Student: How does a nanobody grip a site where acidic and basic side chains crowd around exposed hydrophobic ones? The target is a DUF7336 domain-containing protein from a viral metagenome.

Target: MAMVYLLVTGEYSDYSVKGVCSTKERAEALVKEYCELRVEEMELNGIPCPPKGYHCFCVGMRLSSGVVDYHERCDRGETPEFDVGPNRIVWTGFARDTRHAIKITNEKRIQELARRDLQGADKLEHF

Starting nanobody: QVQLVESGGGLVQPGRSLRLSCAASGYPSSRYYNAWYRQAPGKQRELVASIFKNGLPDYADSVKGRFTISRDNGKNTVYLQMNSLKPEDTAVYYCNVPFPNYWGQGTQVTVSS

The predicted pose of the binder on its target:
């Protein structure tokens, strides 16, 4: 994973990106020359492109019942991922529409329930 | 290099409160999924609480109404407020970020009269 180093000033409404460096060493050298600059790290190409005809969705679902807690389009450049809480899951990823996103999330829910059943059979946990 | 450091554990009497902190360093995102796990002696590690990227919390049934997870994005720190502590809450508490799978070293919580 390639990283880039943003040179930024200000906060909140005054936040401004002044430049980008390919190495941390160059960014840190510029911060010494321009005292108002700060360095922020960012993954190069960290926001993947959806496949043609797909959009990014975020779906929350109750683990035991499959009830959808919420669903929305992810219009802020969210990275696909699957997060699991004690009693709910959140899936972010690419789907054609809301119905497709919910179907994918439910498949992930079923897989997670199965995984928990195997751990409940006294399997060794990774740590 | 990502590091998670837990703090705030200790020995307390039943019915008292503790606040655990998980400070994160070395990763690029300020908004992330975080989880707290605990492991009592002789038992499997269990997921206790989670906070999702959008701020929505989730709790194990055994701690609902007593524990509160929260996040301070400005400090890259996640908190677990533990109220009305019971002896069965005694465990080592671990902070986790599952992608990539990072863990802290843990902080001991002991609830004993």
């Amino acid at each position: 994973m390639a990283m880039v180093y943003l040179l930024v000033t200000g906060e909140y409404s005054d936040y401004s990106v002044k430049g980008v460096c390919s190495t941390k060493e160059r960014a840190e050298a510029l911060v010494k020359e321009y005292c108002e600059l700060r360095v922020e790290e960012m993954e190069l190409n960290g926001i993947p492109c959806p496949p043609k005809g797909y959009h990014c969705f975020c779906v929350g679902m109750r683990l035991s019942s499959g009830v959808v807690d919420y669903h929305e389009r992810c219009d802020r450049g969210e990275t696909p991922e699957f997060d699991v809480g004690p009693n709910r899951i959140v899936w972010t990823g690419f789907a054609r529409d809301t119905r497709h996103a919910i179907k994918i999330t439910n498949e992930k829910r079923i897989q997670e329930l199965a995984r928990r059943d195997l751990q409940g059979a006294d399997k060794l946990e990774h740590f | 290099q990502v590091q998670l450091v837990e703090s705030g554990g200790g020995l307390v009497q039943p019915g008292r409160s503790l606040r655990l902190s998980c400070a994160a360093s070395g990763y690029p995102s300020s908004r992330y999924y975080n989880a707290w796990y605990r492991q009592a002696p002789g038992k499997q590690r269990e997921l206790v609480a989670s906070i999702f990227k959008n701020g929505l919390p989730d709790y194990a049934d055994s701690v609902k109404g007593r524990f509160t997870i929260s996040r301070d994005n400005g400090k890259n720190t996640v908190y677990l407020q533990m109220n009305s502590l019971k002896p069965e809450d005694t465990a080592v508490y671990y902070c986790n970020v599952p992608f990539p799978n990072y863990w802290g070293q843990g902080t001991q919580v002991t609830v004993s009269s």

Tutor: It has to cover greasy surface without stranding charges. All structures and binding effects here are computed predictions, not laboratory measurements. Numbering is sequential along each chain, not by an antibody scheme, and each mutant is compared with the template, the best design so far.

Student: Binder S50, in CDR2, only grazes target V84, G85 and P86. Is the S50Y mutant predicted to bind more strongly?

Tutor: No, more weakly, and no reliable pose emerges. The ring probably lacks room.

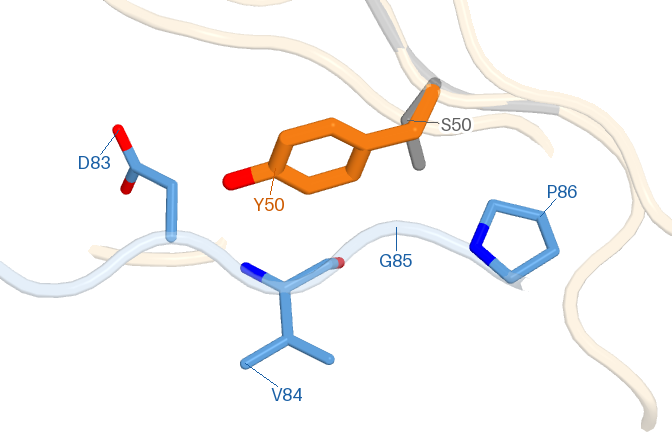
S50Y overlaid on the template's pose near target V84, G85 and P86, with the old side chain gray, the new orange and target residues blue. Throughout, dashed lines are the polar contacts of just the one model drawn; some don't hold up in repeat predictions, and the text doesn't count them.

Student: Y33, in CDR1, touches target D83 and V84, hydrogen-bonding to the latter's backbone; binder N54 hydrogen-bonds to target Y70. Your call on Y33H+N54D: keep, cut or indifferent?

Tutor: Keep; predicted binding improves, making this the template. Both hydrogen bonds go, but the packing stays and D54 forms a salt bridge with target R88. That pairing may explain the gain, though the substitutions come together.

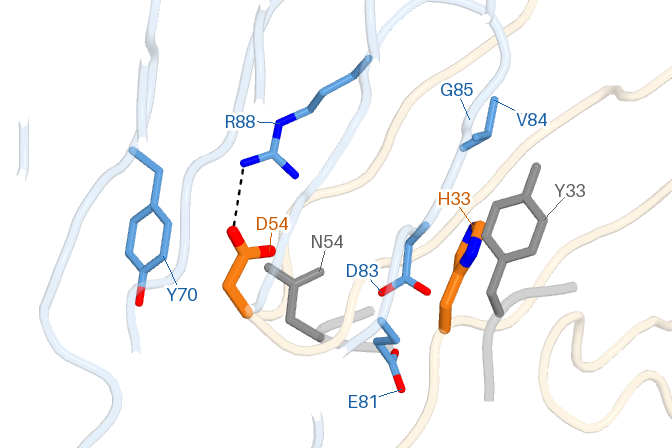
Y33H+N54D with target Y70, D83, V84 and R88.

Student: F52 lies against target D83, V84, G85, R88 and V90, and D54 against target Y70 and R88. Would F52S+D54S make a poorer binder?

Tutor: Yes, a far poorer one in prediction, with no dependable pose. Serines presumably supply neither the hydrophobic cover nor the charge.

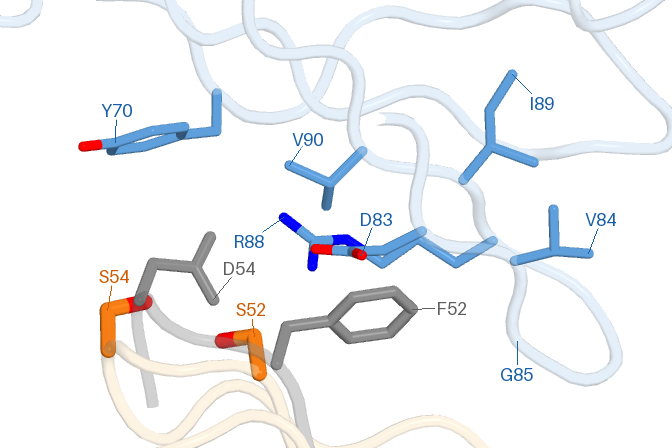
F52S+D54S overlaid on the template's pose near target Y70, V84, R88 and V90.

Student: F99, in CDR3, hardly reaches target E81. Is F99V worth it?

Tutor: Probably, yes. A gain is predicted, and it joins the template. Valine settles against target E81, perhaps because the smaller group fits more easily.

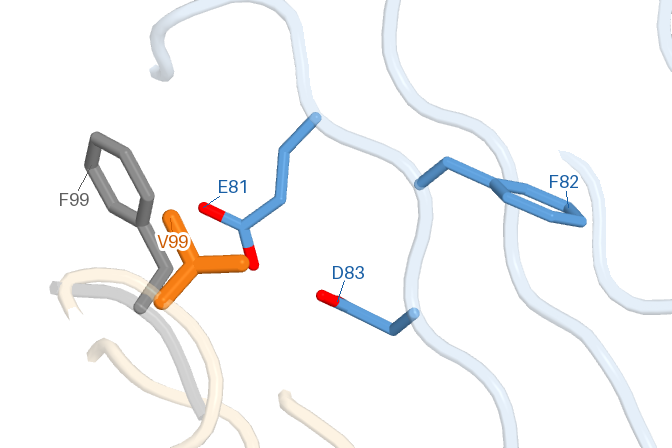
F99V with target E81, F82 and D83.

Student: L56 rests on target R88, and Y59's backbone hydrogen-bonds to target N87. Should L56W+Y59A leave binding intact, or change it?

Tutor: Change it, for the worse, the prediction says. Both contacts persist, but binder D58 loses a salt bridge to target R62. Altering its neighbours may shift it.

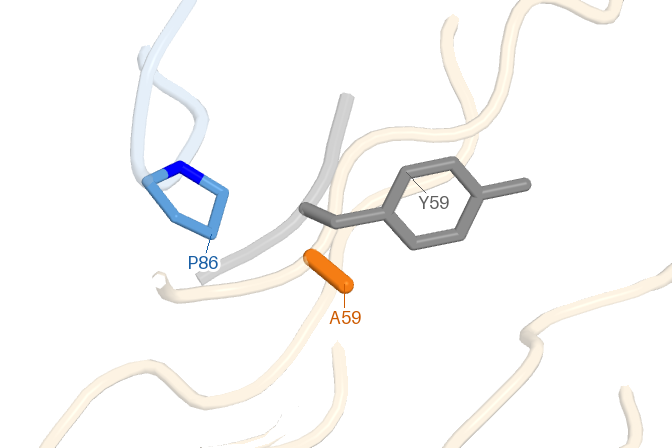
Y59A with target P86.

Student: D54 pairs with target R88, and V99 touches target E81. Would D54N+V99Y bind any differently from the template?

Tutor: Yes, more weakly, as modelled. N54 trades the salt bridge for a hydrogen bond to target Y70, and Y99 only brushes target E81. Either could be responsible.

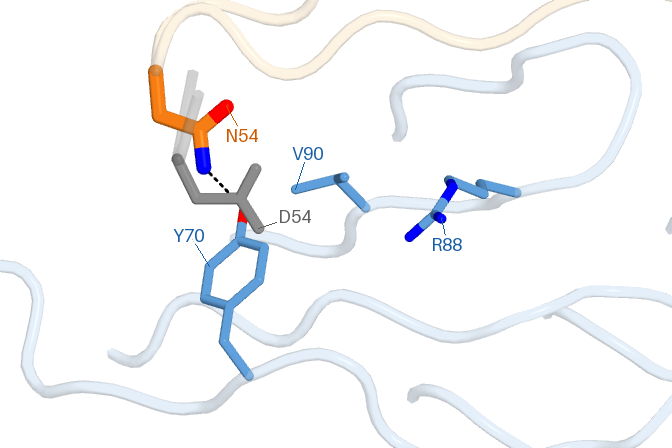
D54N with target Y70, R88 and V90.

Student: Binder R31 has no stable contact, while D54 bridges to target R88. Is R31S+D54N predicted to bind more strongly?

Tutor: No, it appears comparable, so the template stays. S31 finds no partner, and N54 hydrogen-bonds to target Y70. The contacts don't explain why losing the bridge is tolerated here.

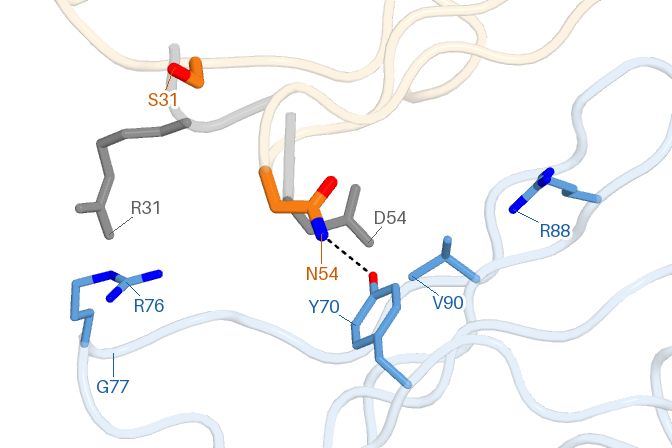
R31S+D54N with target Y70, R76 and R88.

Student: D54 also leans on target Y70. Keep, cut or indifferent on D54Q?

Tutor: Cut; predicted binding worsens. Glutamine reaches target C58 and Y70, which apparently doesn't repay the lost charge pair.

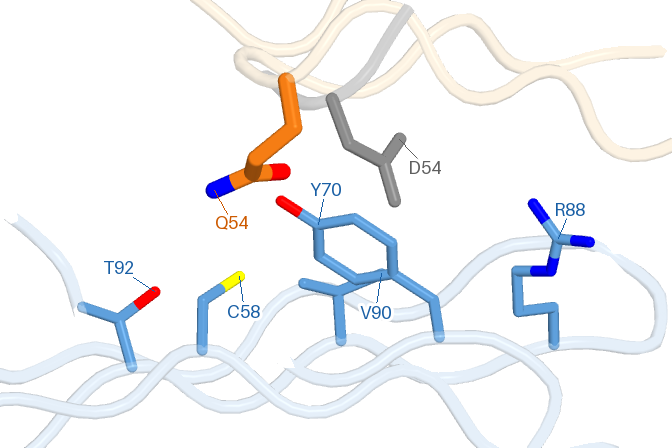
D54Q with target C58, Y70 and R88.

Student: F52 covers the patch around target V84 and V90, and L56 touches target R88. Suppose F52L+L56F were present: a poorer binder?

Tutor: Yes, predicted to be far poorer, with no trustworthy pose. Both remain hydrophobic, so shape probably matters, though I can't say at which position.

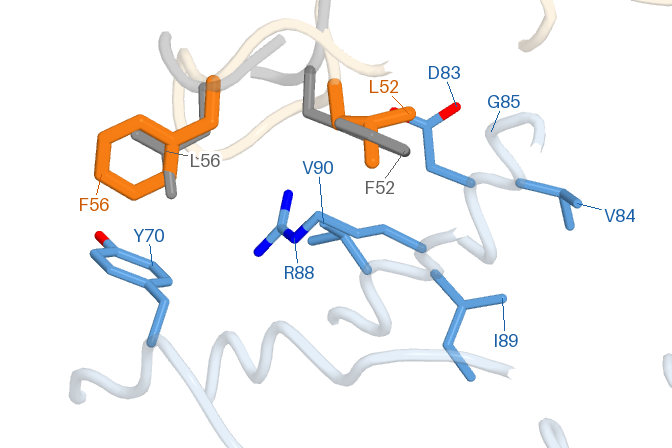
F52L+L56F with target Y70, V84, R88 and V90.

Student: D54 and L56 both contact target R88. Is D54K+L56I worth it?

Tutor: Probably not; binding is predicted to fall sharply. K54 pairs with target E72 instead, I56 moves to target Y70, and binder D58 loses target R62. Reversing a charge beside an arginine may displace the loop.

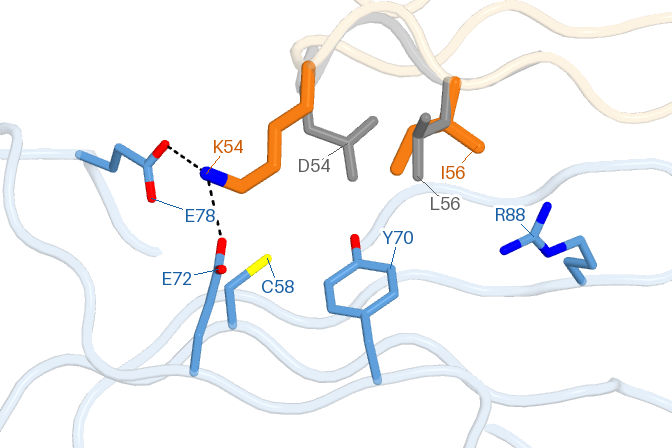
D54K+L56I with target Y70, E72 and R88, the old binder overlaid on the new pose.

Student: S30 has no lasting contact, and Y59's backbone bonds to target N87. Should I expect S30R+Y59L to change binding?

Tutor: Expect a change for the better; this becomes the template. L59 keeps the backbone bond, R30 pairs with target E81, binder R31 now pairs with target E72 and E78, and binder K53 touches target C58. Matching that acidic patch plausibly helps, but neither substitution is isolated.

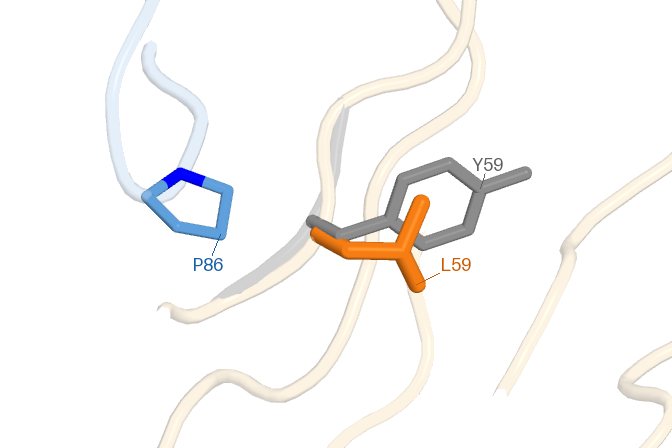
Y59L with target P86.

Student: S50 skims target V84 to P86. Binder K53 touches target C58, bridges to its E78 and E81, and hydrogen-bonds to its T92. Would S50Y+K53A bind differently?

Tutor: Yes, far more weakly by prediction, without a credible pose. Losing the lysine's network probably compounds the harm S50Y does alone.

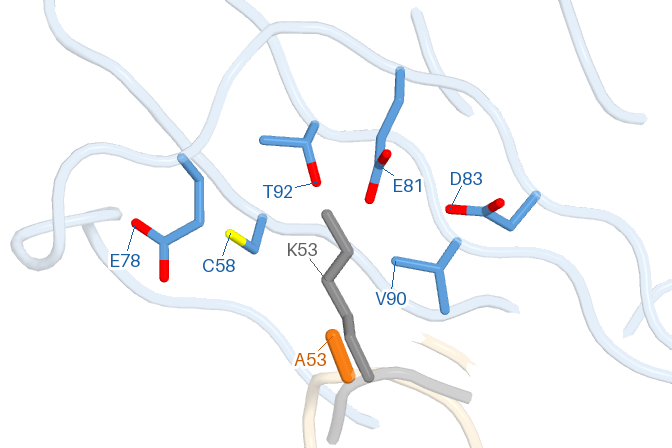
K53A with target C58, E78, E81 and T92.

Student: L59 meets target N87 through its backbone. Is L59T predicted to bind more strongly?

Tutor: No, more weakly. That bond survives, while binder K53 slips off target C58. The local contacts offer no clear reason.

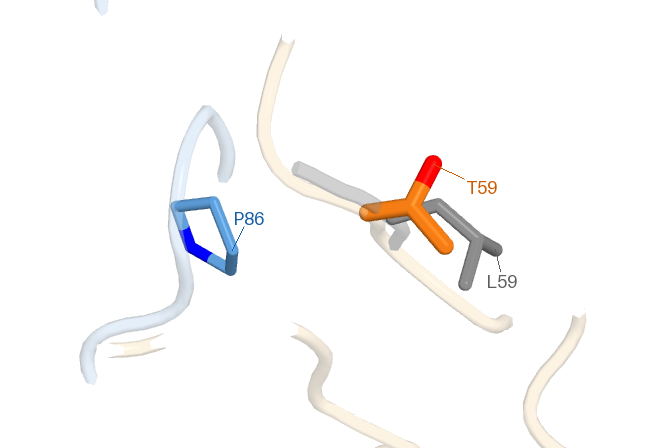
L59T with target P86.

Student: D58 bridges to target R62, lies along target P86 to R88, and hydrogen-bonds to the target backbone at N87 and R88. Your call on D58N?

Tutor: Cut; predicted binding worsens greatly, and the pose becomes uncertain. Asparagine is nearly the same size, so the carboxylate's charge and hydrogen-bond acceptors likely matter.

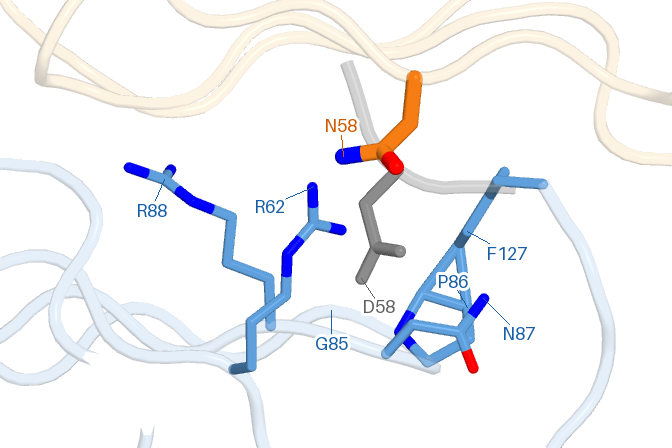
D58N with target R62, P86, N87 and R88.

Student: D54 still contacts target Y70 and R88. Would D54N alone make this template a poorer binder?

Tutor: Yes, a poorer one, as computed. N54 hydrogen-bonds to target Y70, but the bridge goes; binder R31 also loses target E72, and binder K53 loses target C58 and T92. Aspartate may help position these neighbours.

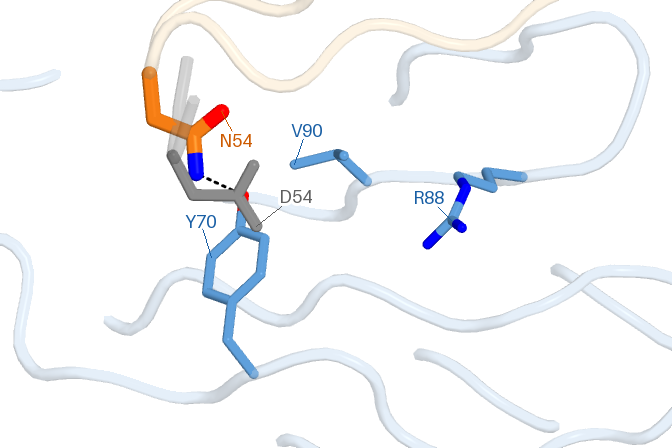
D54N with target Y70, R88 and V90.

Student: With D54 on target R88 and V99 on target E81, is D54N+V99Y worth it in this template?

Tutor: Probably not; binding is predicted to fall. Y99 keeps contact with target E81, and the losses match those of D54N alone, which may suffice to explain it.

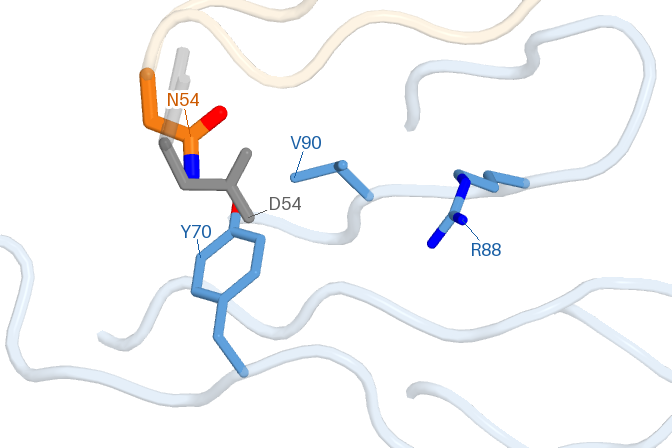
D54N beside target Y70, R88 and V90.

Student: H33 sits against target D83. Should H33R leave binding intact?

Tutor: It is predicted to change it, much for the worse. Arginine keeps that contact and hydrogen-bonds to target V84's backbone, but binder K53 loses target C58 and binder V99 loses target E81. Its length may disturb the fit despite a suitable charge.

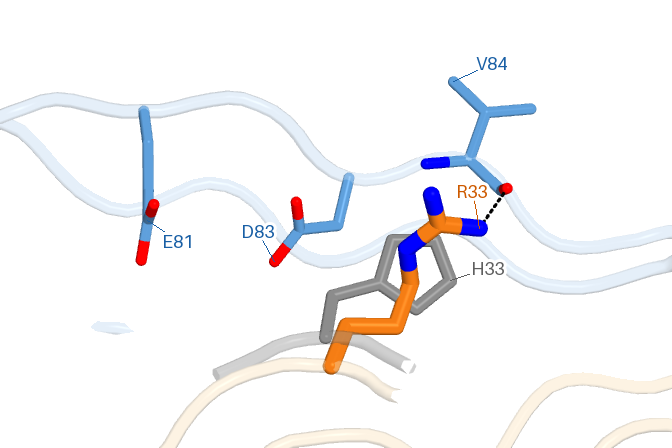
H33R with target E81, D83 and V84.

Student: L56 rests on target R88, and D58 holds target R62 and the backbone around target N87. Would L56Y+D58P bind differently?

Tutor: Yes, far more weakly in prediction, with no settled pose. Proline removes the carboxylate and constrains the backbone, a likely cause, though tyrosine may contribute.

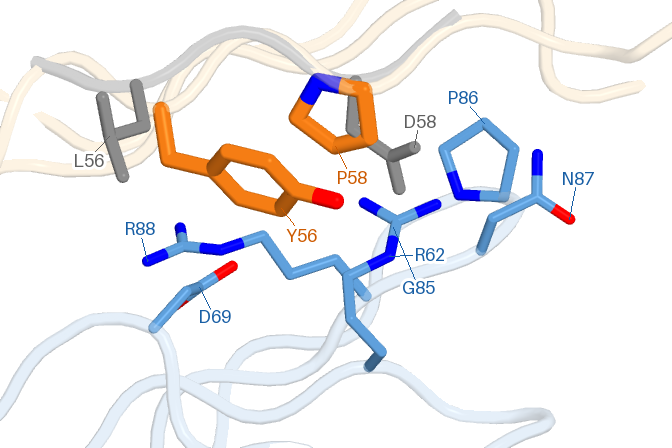
L56Y+D58P overlaid on the template's pose near target R62, N87 and R88.

Student: Given D54's contacts with target Y70 and R88, is D54P predicted to bind more strongly?

Tutor: No, far more weakly, and it can't be placed reliably. Proline loses the charge and probably distorts the CDR2 turn.

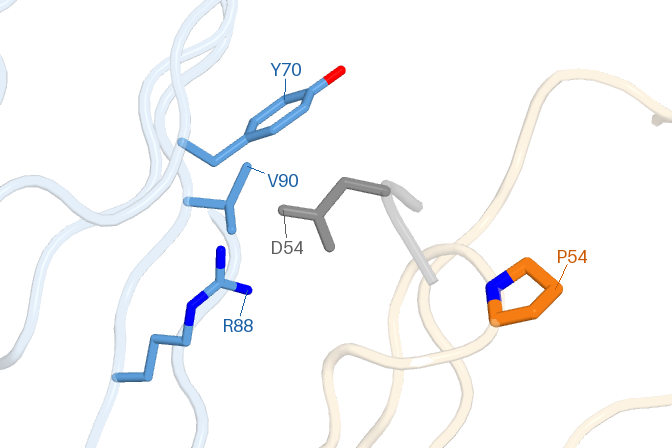
D54P overlaid on the template's pose near target Y70, R88 and V90.

Student: Which design comes out best?

Tutor: The one carrying S30R+Y33H+N54D+Y59L+F99V. It is predicted to bind far better than the start, with a confidently modelled interface.

Final nanobody: QVQLVESGGGLVQPGRSLRLSCAASGYPSRRYHNAWYRQAPGKQRELVASIFKDGLPDLADSVKGRFTISRDNGKNTVYLQMNSLKPEDTAVYYCNVPVPNYWGQGTQVTVSS

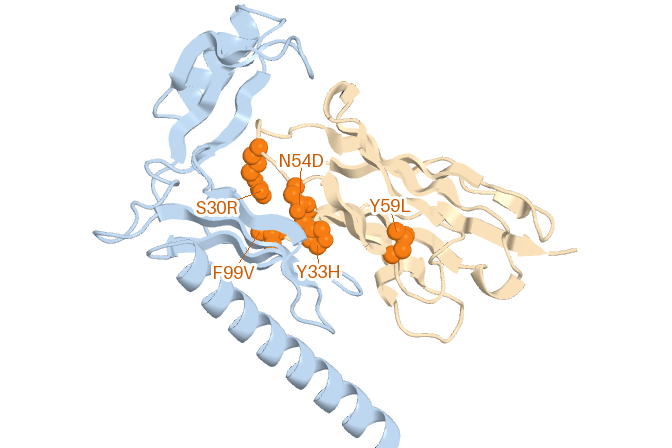
The final complex, target pale blue and binder pale orange, with side chains that differ from the start as orange spheres.

Student: So what does this target want from a binder?

Tutor: The predictions favor an interface centred on CDR2: aromatic F52 over target V84 and V90, aspartates at 54 and 58 facing target R88 and R62, and K53 between target E78 and E81. In CDR1, arginines at 30 and 31 complement the target's glutamates. Elsewhere on the binder, they prefer small serine at 50, histidine over arginine at 33, leucine over threonine at 59, and valine over phenylalanine at 99. Leucine stays at 56, though its replacements come only alongside other substitutions. They argue against bulk at 50, neutralizing either aspartate, especially D58, and putting proline in either one's place.